Biochemist: The target is a bacterial DUF4065 domain-containing protein, possibly just one domain of a longer chain. The binder is a minibinder of 94 residues. Here are the two sequences we start from.
Target: MLSAITVANFFVNKGLENNKEDMTPMKVLKLSYIAYGWYLALFDKKLFNESIQAWQYGPVIPGVYNAFKSYGNSRISSPFLNGEIIPNDIEKFLNKIWEVYNAYSGWQLSAITHQPNTPWSKTWQGIPNAVISDEIIKTHYLELARR
Starting binder: MKELKLGGKDYEKELKKKKEEIDKNPKKLIKEALRYLKESLPEIKDKELKEKAEKLIDRVENEPIPASEYGELYLELDFVLFEVADEKIKEEEQ

Co-folded model of the target and the binder:
């Protein structure tokens, strides 16, 4: 089971390899959250152990936010080194997430994950850091998988 | 191993449609984010964060902003809102 930062590092490195200038902390965070949701739906397993939290303005992975927040809304210029290696099967999965979502901007991904009828909206009731349950996330992405 | 697929043909079409809806209504998203930031402003404790929020509000309300910059503007608003939320969470942990 990977750390959430290792998943985020995958997307940071993909952005660097592809010269993507829009790989901000928020885009990387949203890609990591989306990957977590699809992994739950496709494999019935947690991609990482950290909780997804409902903050007032969207879903957050606190460890990923804290690791990269110093970049503000600017492009991340290097991964947050932690020595973890991504297994080949998970790398294949993360490549698929990249293929589908990398063309969408951070603001489009933020807006999509902050919409009505999302795991965030079903969790947010004014509690500043409520955990978005794996059940709510999995149910949402299973529904998407059927489309 | 099964074919790795996030959804069917309909999912990608729906995702693209949602992108188009968001692109069609960028001012609505900006207006919403601005309202939240203004509501939060009196509660911001960190001086630098409060000044950043005030400058951003002033820019959004009082400067002409080209349509090509709406995406970046939303990202700025969104990030500041997450900084405000982070501050509030940290205060409650103390």
């Amino acid at each position: 089971m990977l750390s959430a930062i290792t998943v985020a590092n995958f997307f940071v490195n993909k952005g660097l390899e592809n010269n993507k200038e829009d790989m901000t902390p928020m885009k990387v965070l949203k890609l990591s959250y989306i990957a977590y949701g699809w992994y739950l739906a496709l494999f019935d397993k947690k991609l990482f152990n950290e909780s997804i939290q409902a903050w007032q303005y969207g879903p957050v992975i606190p460890g990923v936010y804290n690791a990269f927040k110093s970049y503000g809304n600017s492009r991340i210029s290097s991964p947050f080194l932690n020595g973890e290696i991504i297994p080949n099967d998970i790398e294949k999965f993360l490549n698929k997430i990249w293929e589908v979502y990398n063309a969408y901007s951070g603001w489009q991904l933020s807006a999509i994950t902050h919409q009505p009828n999302t795991p965030w909206s079903k969790t947010w009731q004014g509690i500043p850091n409520a955990v978005i349950s794996d059940e709510i996330i999995k149910t949402h992405y299973l529904e998407l998988a059927r489309r | 191993m099964k074919e790795l697929k996030l959804g069917g043909k309909d999912y990608e079409k729906e995702l693209k449609k949602k992108k188009e809806e968001i692109d069609k209504n960028p001012k609505k998203l900006i207006k919403e984010a601005l309202r939240y930031l203004k509501e939060s402003l009196p509660e911001i404790k960190d001086k630098e964060l409060k000044e950043k929020a005030e400058k951003l509000i002033d820019r959004v309300e009082n400067e002409p902003i080209p349509a090509s910059e709406y995406g970046e503007l939303y990202l700025e608003l969104d990030f500041v809102l997450f900084e405000v939320a982070d501050e509030k969470i940290k205060e409650e942990e103390q």
What does the site look like, and where do our judgments come from?

Structural biologist: Everything here is computed, not measured: the structures are predicted, and the effect of each change is read from how confident the structure prediction model is in the interface. Whether any of these designs binds in reality is unknown. In the starting model, the binder lays helices 1 and 4 across the target, with smaller contributions from an N-terminal loop and helix 2. The target offers a largely greasy, aromatic surface, including M26, W38, W55, Y57, Y101, W107 and I112, edged by charged residues such as K69 and R147. Binder L6, Y11, L15 and I22 cover one part of it, and binder F79, L81, F82 and I89 another. Binder D86 pairs with the target's K69, and binder E14 with its R147.

Biochemist: Let's begin in the middle of helix 1, with I22→V. What does the isoleucine do, and does trimming it matter?

Structural biologist: I22 sits against the target's W107, A111 and I112. The mutant shows no real change in predicted binding, so the starting design remains the incumbent. V22 still covers W107 and now leans on Q108, but it loses A111 and I112. Elsewhere, K18 drops its contact with I112 and D78 its hydrogen bond to S110. Valine is still a greasy side chain, only slightly smaller, which may be why the prediction holds steady.

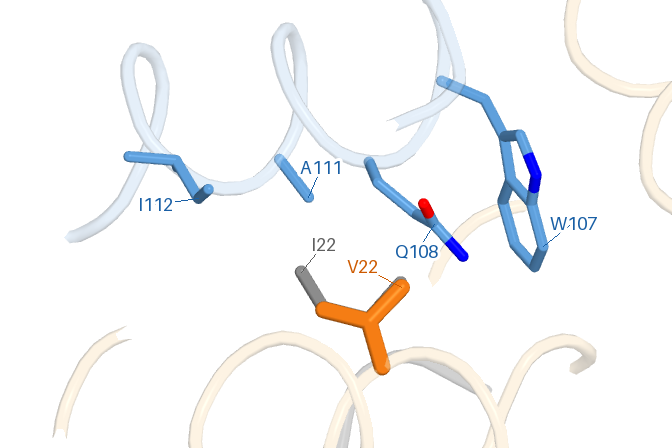
Close-up of I22→V on binder helix 1, with the old side chain in gray, the new one in orange, and target residues W107, Q108, A111 and I112 in blue. In every panel, a dashed line is a polar contact in that particular model; only those that persist from model to model count as bonds in the text.

Biochemist: The next position along is D23. The substitution is D23→W, a small acid exchanged for the largest aromatic. What is the aspartate doing?

Structural biologist: It hydrogen-bonds to the target's Q108, right beside the W107 surface. With tryptophan there, the model returns a large predicted loss, and the substitution is dropped. The binder is no longer placed reliably on the target, so there are no new contacts worth reading. A plausible reason is bulk: tryptophan is far larger than aspartate and also lacks its charge, but the prediction can't say which difference matters more.

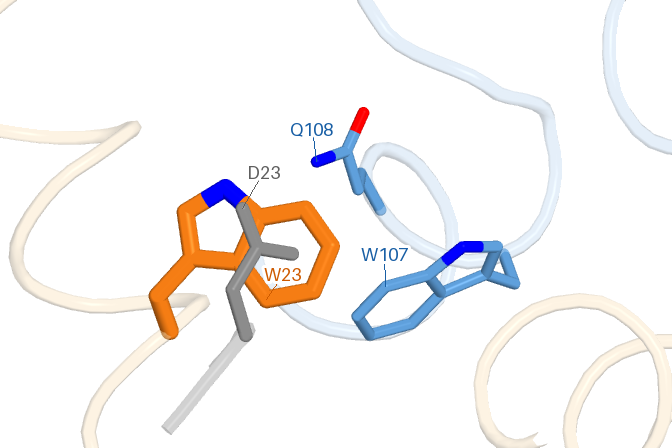
Close-up of D23→W on binder helix 1, with target residues W107 and Q108.

Biochemist: Near the start of the same helix, D10→N removes a negative charge next to an arginine. What happens at that edge?

Structural biologist: D10 rests against the target's R147 without forming a listed salt bridge. Predicted binding stays level, and the incumbent is unchanged. N10 keeps the contact with R147, and its backbone also hydrogen-bonds to the backbone of R147. Asparagine is nearly the same size as aspartate, so the neighborhood is probably little disturbed. The charge itself doesn't seem to count for much here.

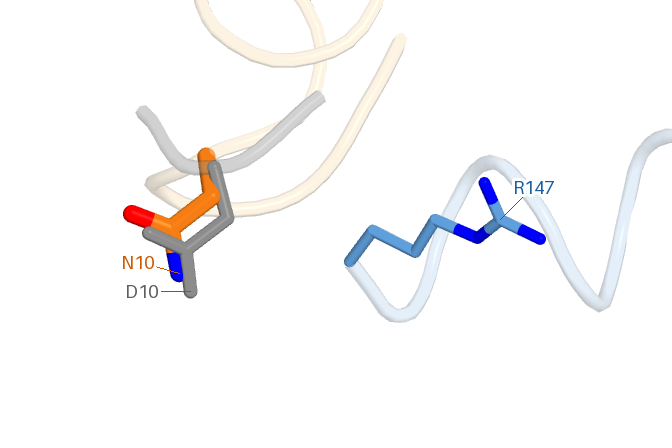
Close-up of D10→N on binder helix 1, with target residue R147.

Biochemist: Now to helix 4, and L75→E. That puts a charged side chain where a greasy one lies against the target. What is L75 touching?

Structural biologist: L75 covers the target's G106 and W107. Replacing it brings a predicted gain, and a clear one, so E75 is carried forward in a new incumbent. E75 still lies along G106 and W107, reaches M26 as well, and adds hydrogen bonds to T24 and to the backbone of W107. The likely reason is that glutamate can satisfy polar groups that leucine cannot, while its carbon chain still covers the surface.

Biochemist: Does anything get worse in exchange?

Structural biologist: Yes. The backbone hydrogen bonds from G8 and Y11 to R147 disappear from the model, although E14 now also lies against R147 and D78 touches M26. The gain is therefore a net result.

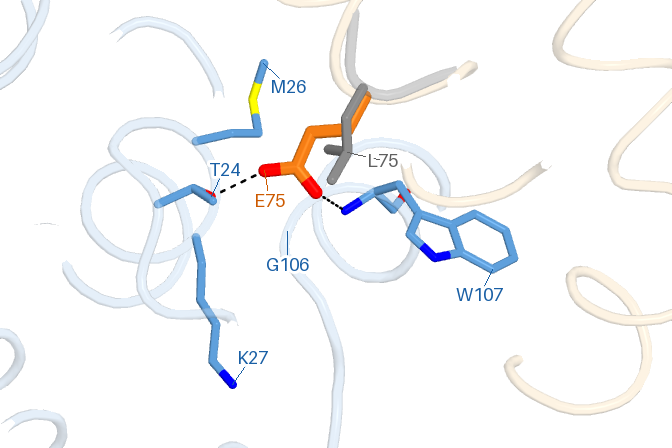
Close-up of L75→E on binder helix 4, with target residues T24, M26, K27, G106 and W107.

Biochemist: With E75 in place, take E92→T, near the end of helix 4. What is there to lose?

Structural biologist: Only one contact, with the target's P128. The mutant comes out even with the incumbent, which stays as it is. T92 is shorter and hardly reaches P128. Since most of that contact goes without a predicted cost, this spot appears to be peripheral.

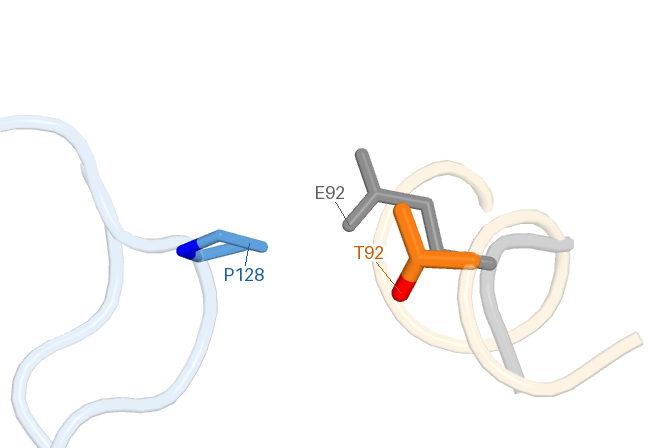
Close-up of E92→T near the end of binder helix 4, with target residue P128.

Biochemist: F82 looks far more central. What does it touch, and what does F82→L do?

Structural biologist: F82 is in the greasy part of helix 4, against the target's M26, L29, Y57, G58 and V60. The substitution gives another clear predicted gain, and L82 joins E75 in the incumbent.

Biochemist: So does leucine find better contacts?

Structural biologist: Not by the list, which shrinks to M26 alone. The contacts don't explain this result. Leucine is smaller than phenylalanine and still greasy, so relief of crowding is possible, but that is a guess. The useful point is that a longer contact list need not mean a better prediction.

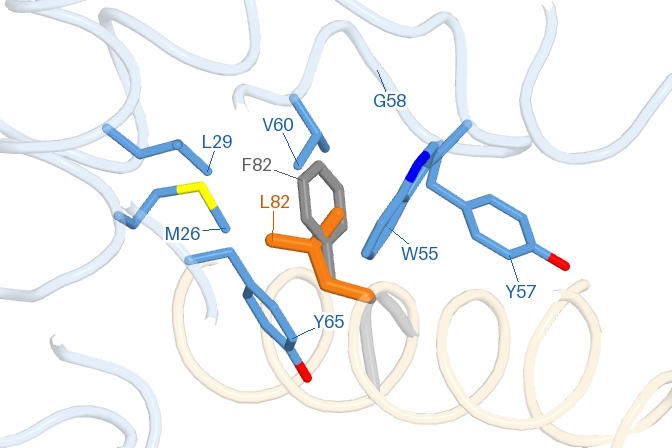
Close-up of F82→L on binder helix 4, with target residues M26, L29, W55, Y57, G58, V60 and Y65.

Biochemist: Right next door, L81→F goes in the opposite direction, from leucine to phenylalanine. What is L81's role?

Structural biologist: It covers the target's Y57. The aromatic version carries a predicted loss, plain rather than drastic, so L81 is kept. F81 still meets Y57 and adds Q56, while D23 picks up W107 and L82 picks up Y65. Against that, binder L29 lets go of W107 and F79 lets go of P25. The bulkier ring may push its surroundings out of a good arrangement, which would fit those losses elsewhere.

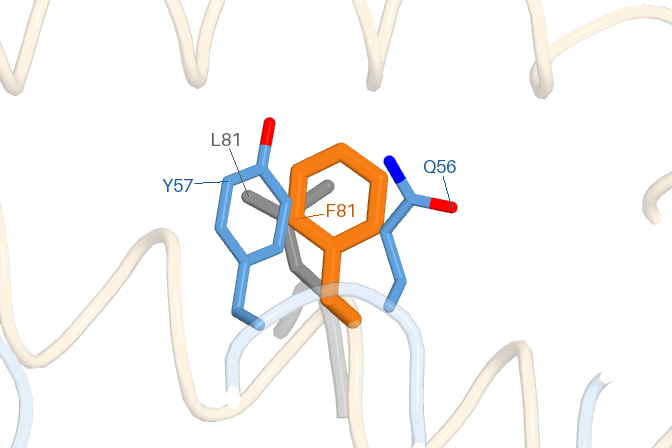
Close-up of L81→F on binder helix 4, with target residues Q56 and Y57.

Biochemist: Y57 also has a polar partner on helix 2. What does S40 do for it, and how does S40→N fare?

Structural biologist: S40 hydrogen-bonds to the target's Y57. Predicted binding is unmoved, and the incumbent keeps its serine. N40 makes a hydrogen bond to Y57 too. Both side chains are small, polar and able to hydrogen-bond, so it is reasonable that the model treats them as equivalent.

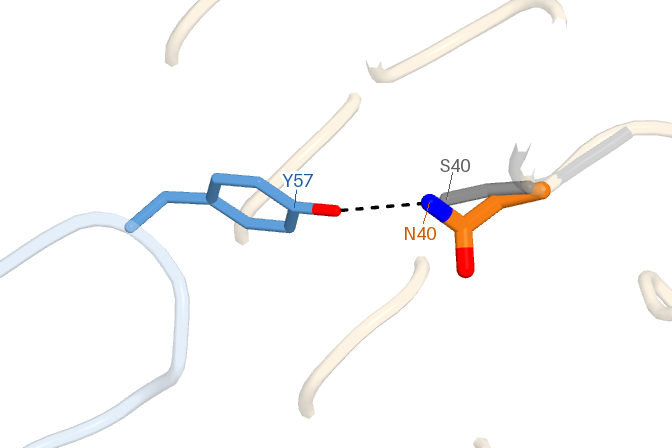
Close-up of S40→N on binder helix 2, with target residue Y57.

Biochemist: Back on helix 4, D78→S shortens an acid that has a hydrogen bond of its own. What is at stake?

Structural biologist: D78 touches the target's M26 and hydrogen-bonds to S110. Even so, the prediction registers no meaningful difference, and D78 stays. S78 only grazes M26 and S110. Around it, K18 trades I112 for Q115, D23 gains W107 and L82 gains W55. Those shifts may make up for what is lost, which would suggest that the hydrogen bond to S110 is dispensable.

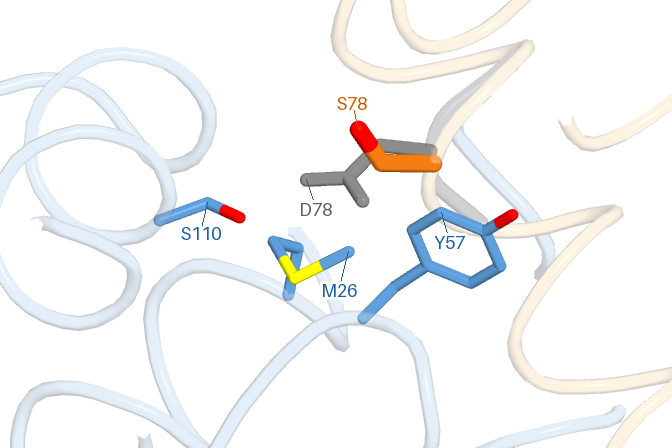
Close-up of D78→S on binder helix 4, with target residues M26, Y57 and S110.

Biochemist: On helix 1, L15→F offers a larger greasy side chain to an aromatic neighborhood. What does L15 hold?

Structural biologist: L15 sits against the target's Y101 and Y104. Phenylalanine there means a predicted loss, again a plain one, and the incumbent stands. F15 keeps both tyrosines and adds I112; L4 also gains A145, and Y11 gains a packing contact with Y101. The only listed contact to go is between L6 and V100. On contacts alone this should look favorable, so they don't account for the drop. The ring's extra size could strain the fit, but that remains an inference.

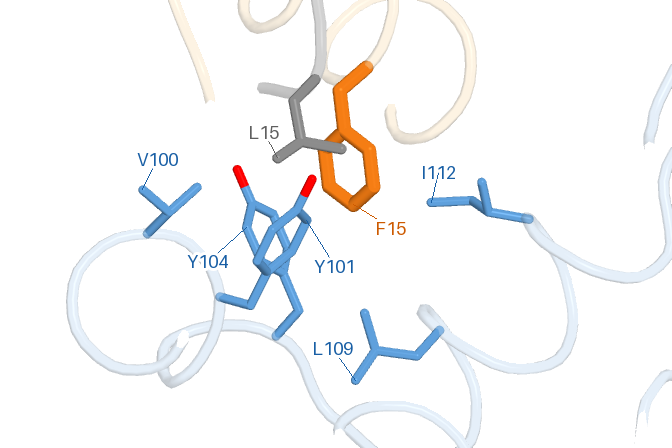
Close-up of L15→F on binder helix 1, with target residues V100, Y101, Y104, L109 and I112.

Biochemist: E3→I is out in the N-terminal loop. Does E3 touch the target at all?

Structural biologist: Not in any lasting way. The mutant ranks level with the incumbent, which is retained. I3 finds no stable partner either. A greasy side chain can't be expected to help if it doesn't settle on the target's surface.

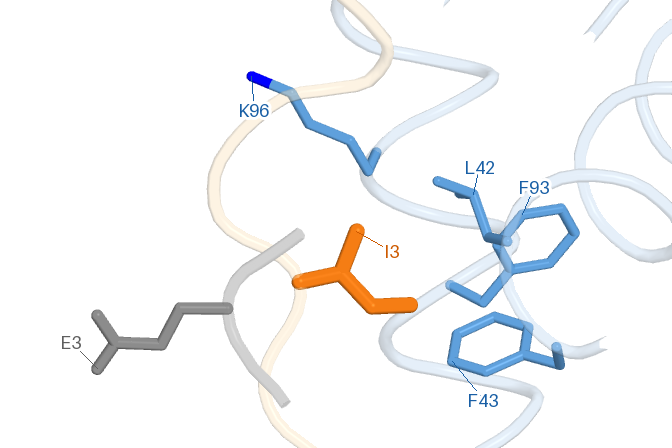
Close-up of E3→I in the binder's N-terminal loop, with target residues L42, F43, F93 and K96.

Biochemist: And E12→Y, on helix 1? There, an acid gives way to a large aromatic.

Structural biologist: E12 only just brushes the target's V100. Predicted binding neither rises nor falls, so the glutamate remains. Y12 does settle against V100, and D10 regains contact with R147. Tyrosine offers more surface to a greasy valine, yet the added contact seems to bring no benefit in the model.

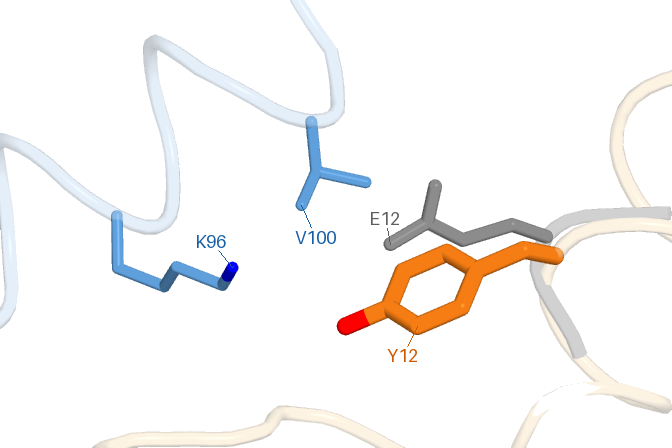
Close-up of E12→Y on binder helix 1, with target residues K96 and V100.

Biochemist: Two positions on, E14→Q takes the charge out of a salt bridge. How much does that bridge carry?

Structural biologist: E14 both lies against the target's R147 and forms a salt bridge with it. Without the charge, the model sees essentially no change, and E14 is kept. Q14 holds on to the packing but not the salt bridge. Glutamine has almost the same size and shape, so the packing may be enough at this edge.

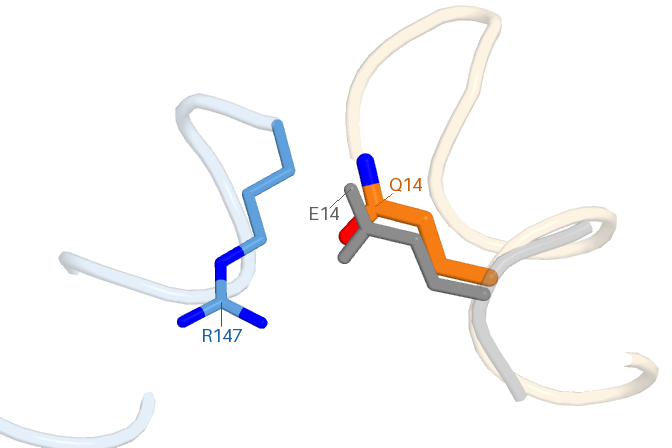
Close-up of E14→Q on binder helix 1, with target residue R147.

Biochemist: K18→T shortens a long side chain near I112. What does the lysine contribute?

Structural biologist: It lies along the target's I112. The predicted result is flat once more, leaving the incumbent as it was. T18 makes little more than passing contact with I112, while L82 picks up Y65 on helix 4. The lysine's contact with I112 therefore looks optional.

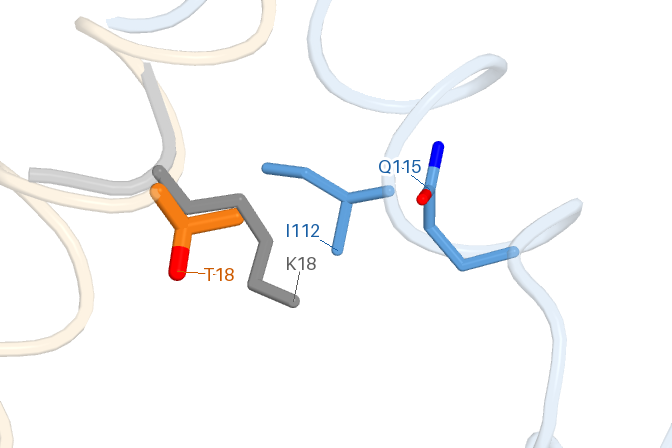
Close-up of K18→T on binder helix 1, with target residues I112 and Q115.

Biochemist: Return to position 22, this time with I22→M. The isoleucine still has W107, A111 and I112 beneath it. Does a longer, more flexible side chain change anything?

Structural biologist: Nothing that the prediction can distinguish, so I22 keeps its place. M22 holds W107 and I112, gives up A111 and meets Q108. Isoleucine, valine and methionine are all greasy and without a ring, and the model seems to accept any of the three.

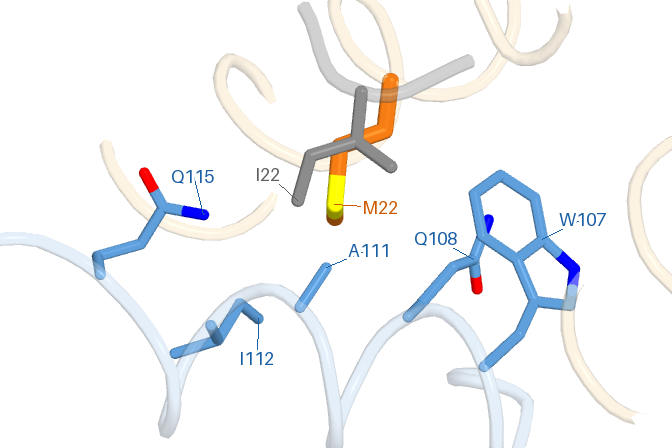
Close-up of I22→M on binder helix 1, with target residues W107, Q108, A111, I112 and Q115.

Biochemist: Where does that leave the incumbent?

Structural biologist: The best design overall is the start plus two substitutions, L75→E and F82→L. Together they amount to a large predicted gain over the starting design, and the modelled interface is confident.
Final binder: MKELKLGGKDYEKELKKKKEEIDKNPKKLIKEALRYLKESLPEIKDKELKEKAEKLIDRVENEPIPASEYGELYEELDFVLLEVADEKIKEEEQ

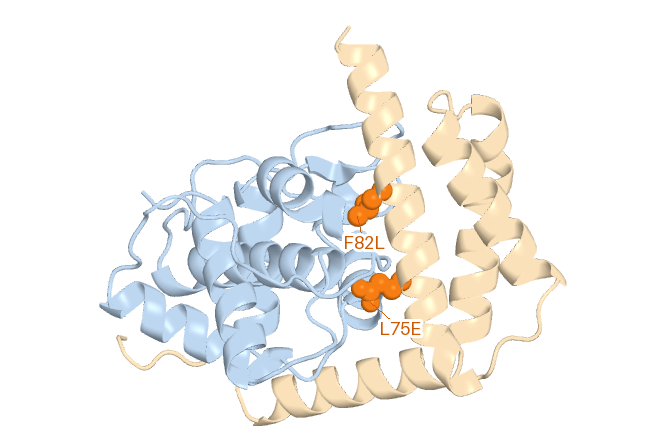
The whole final complex, with the target in pale blue, the binder in pale orange, and the side chains that differ from the start shown as orange spheres.

Biochemist: So what does this target want from a binder?

Structural biologist: The predictions favor a greasy core of modest size. On helix 1, that means leucine at 15, facing the target's Y101 and Y104, and a ringless greasy side chain at 22, over W107. On helix 4, it means leucine at both 81 and 82, near Y57 and M26. Phenylalanine is predicted to be worse than leucine at all three leucine positions, even where it touches more of the target.

Biochemist: And the polar positions?

Structural biologist: Position 75 favors glutamate over leucine, probably because it can hydrogen-bond to T24 and the backbone of W107 while still covering the tryptophan. Position 23 should keep its small acid, which reaches Q108; tryptophan there is the change to avoid most, though no other replacement has been tried. At 40, a small side chain that hydrogen-bonds to Y57 is enough, whether serine or asparagine.

Biochemist: Where is there freedom?

Structural biologist: Positions 3, 10, 12, 14, 18, 78 and 92 each tolerate the one substitution tried, so the charges facing R147 look less important than they first appear. L6, Y11, F79 and D86, with its salt bridge to K69, also make substantial contacts, but they are untested, so the sensible course is to leave them alone until they are. Above all, judge a substitution by whether its size and polarity suit the spot, not by how many contacts it adds.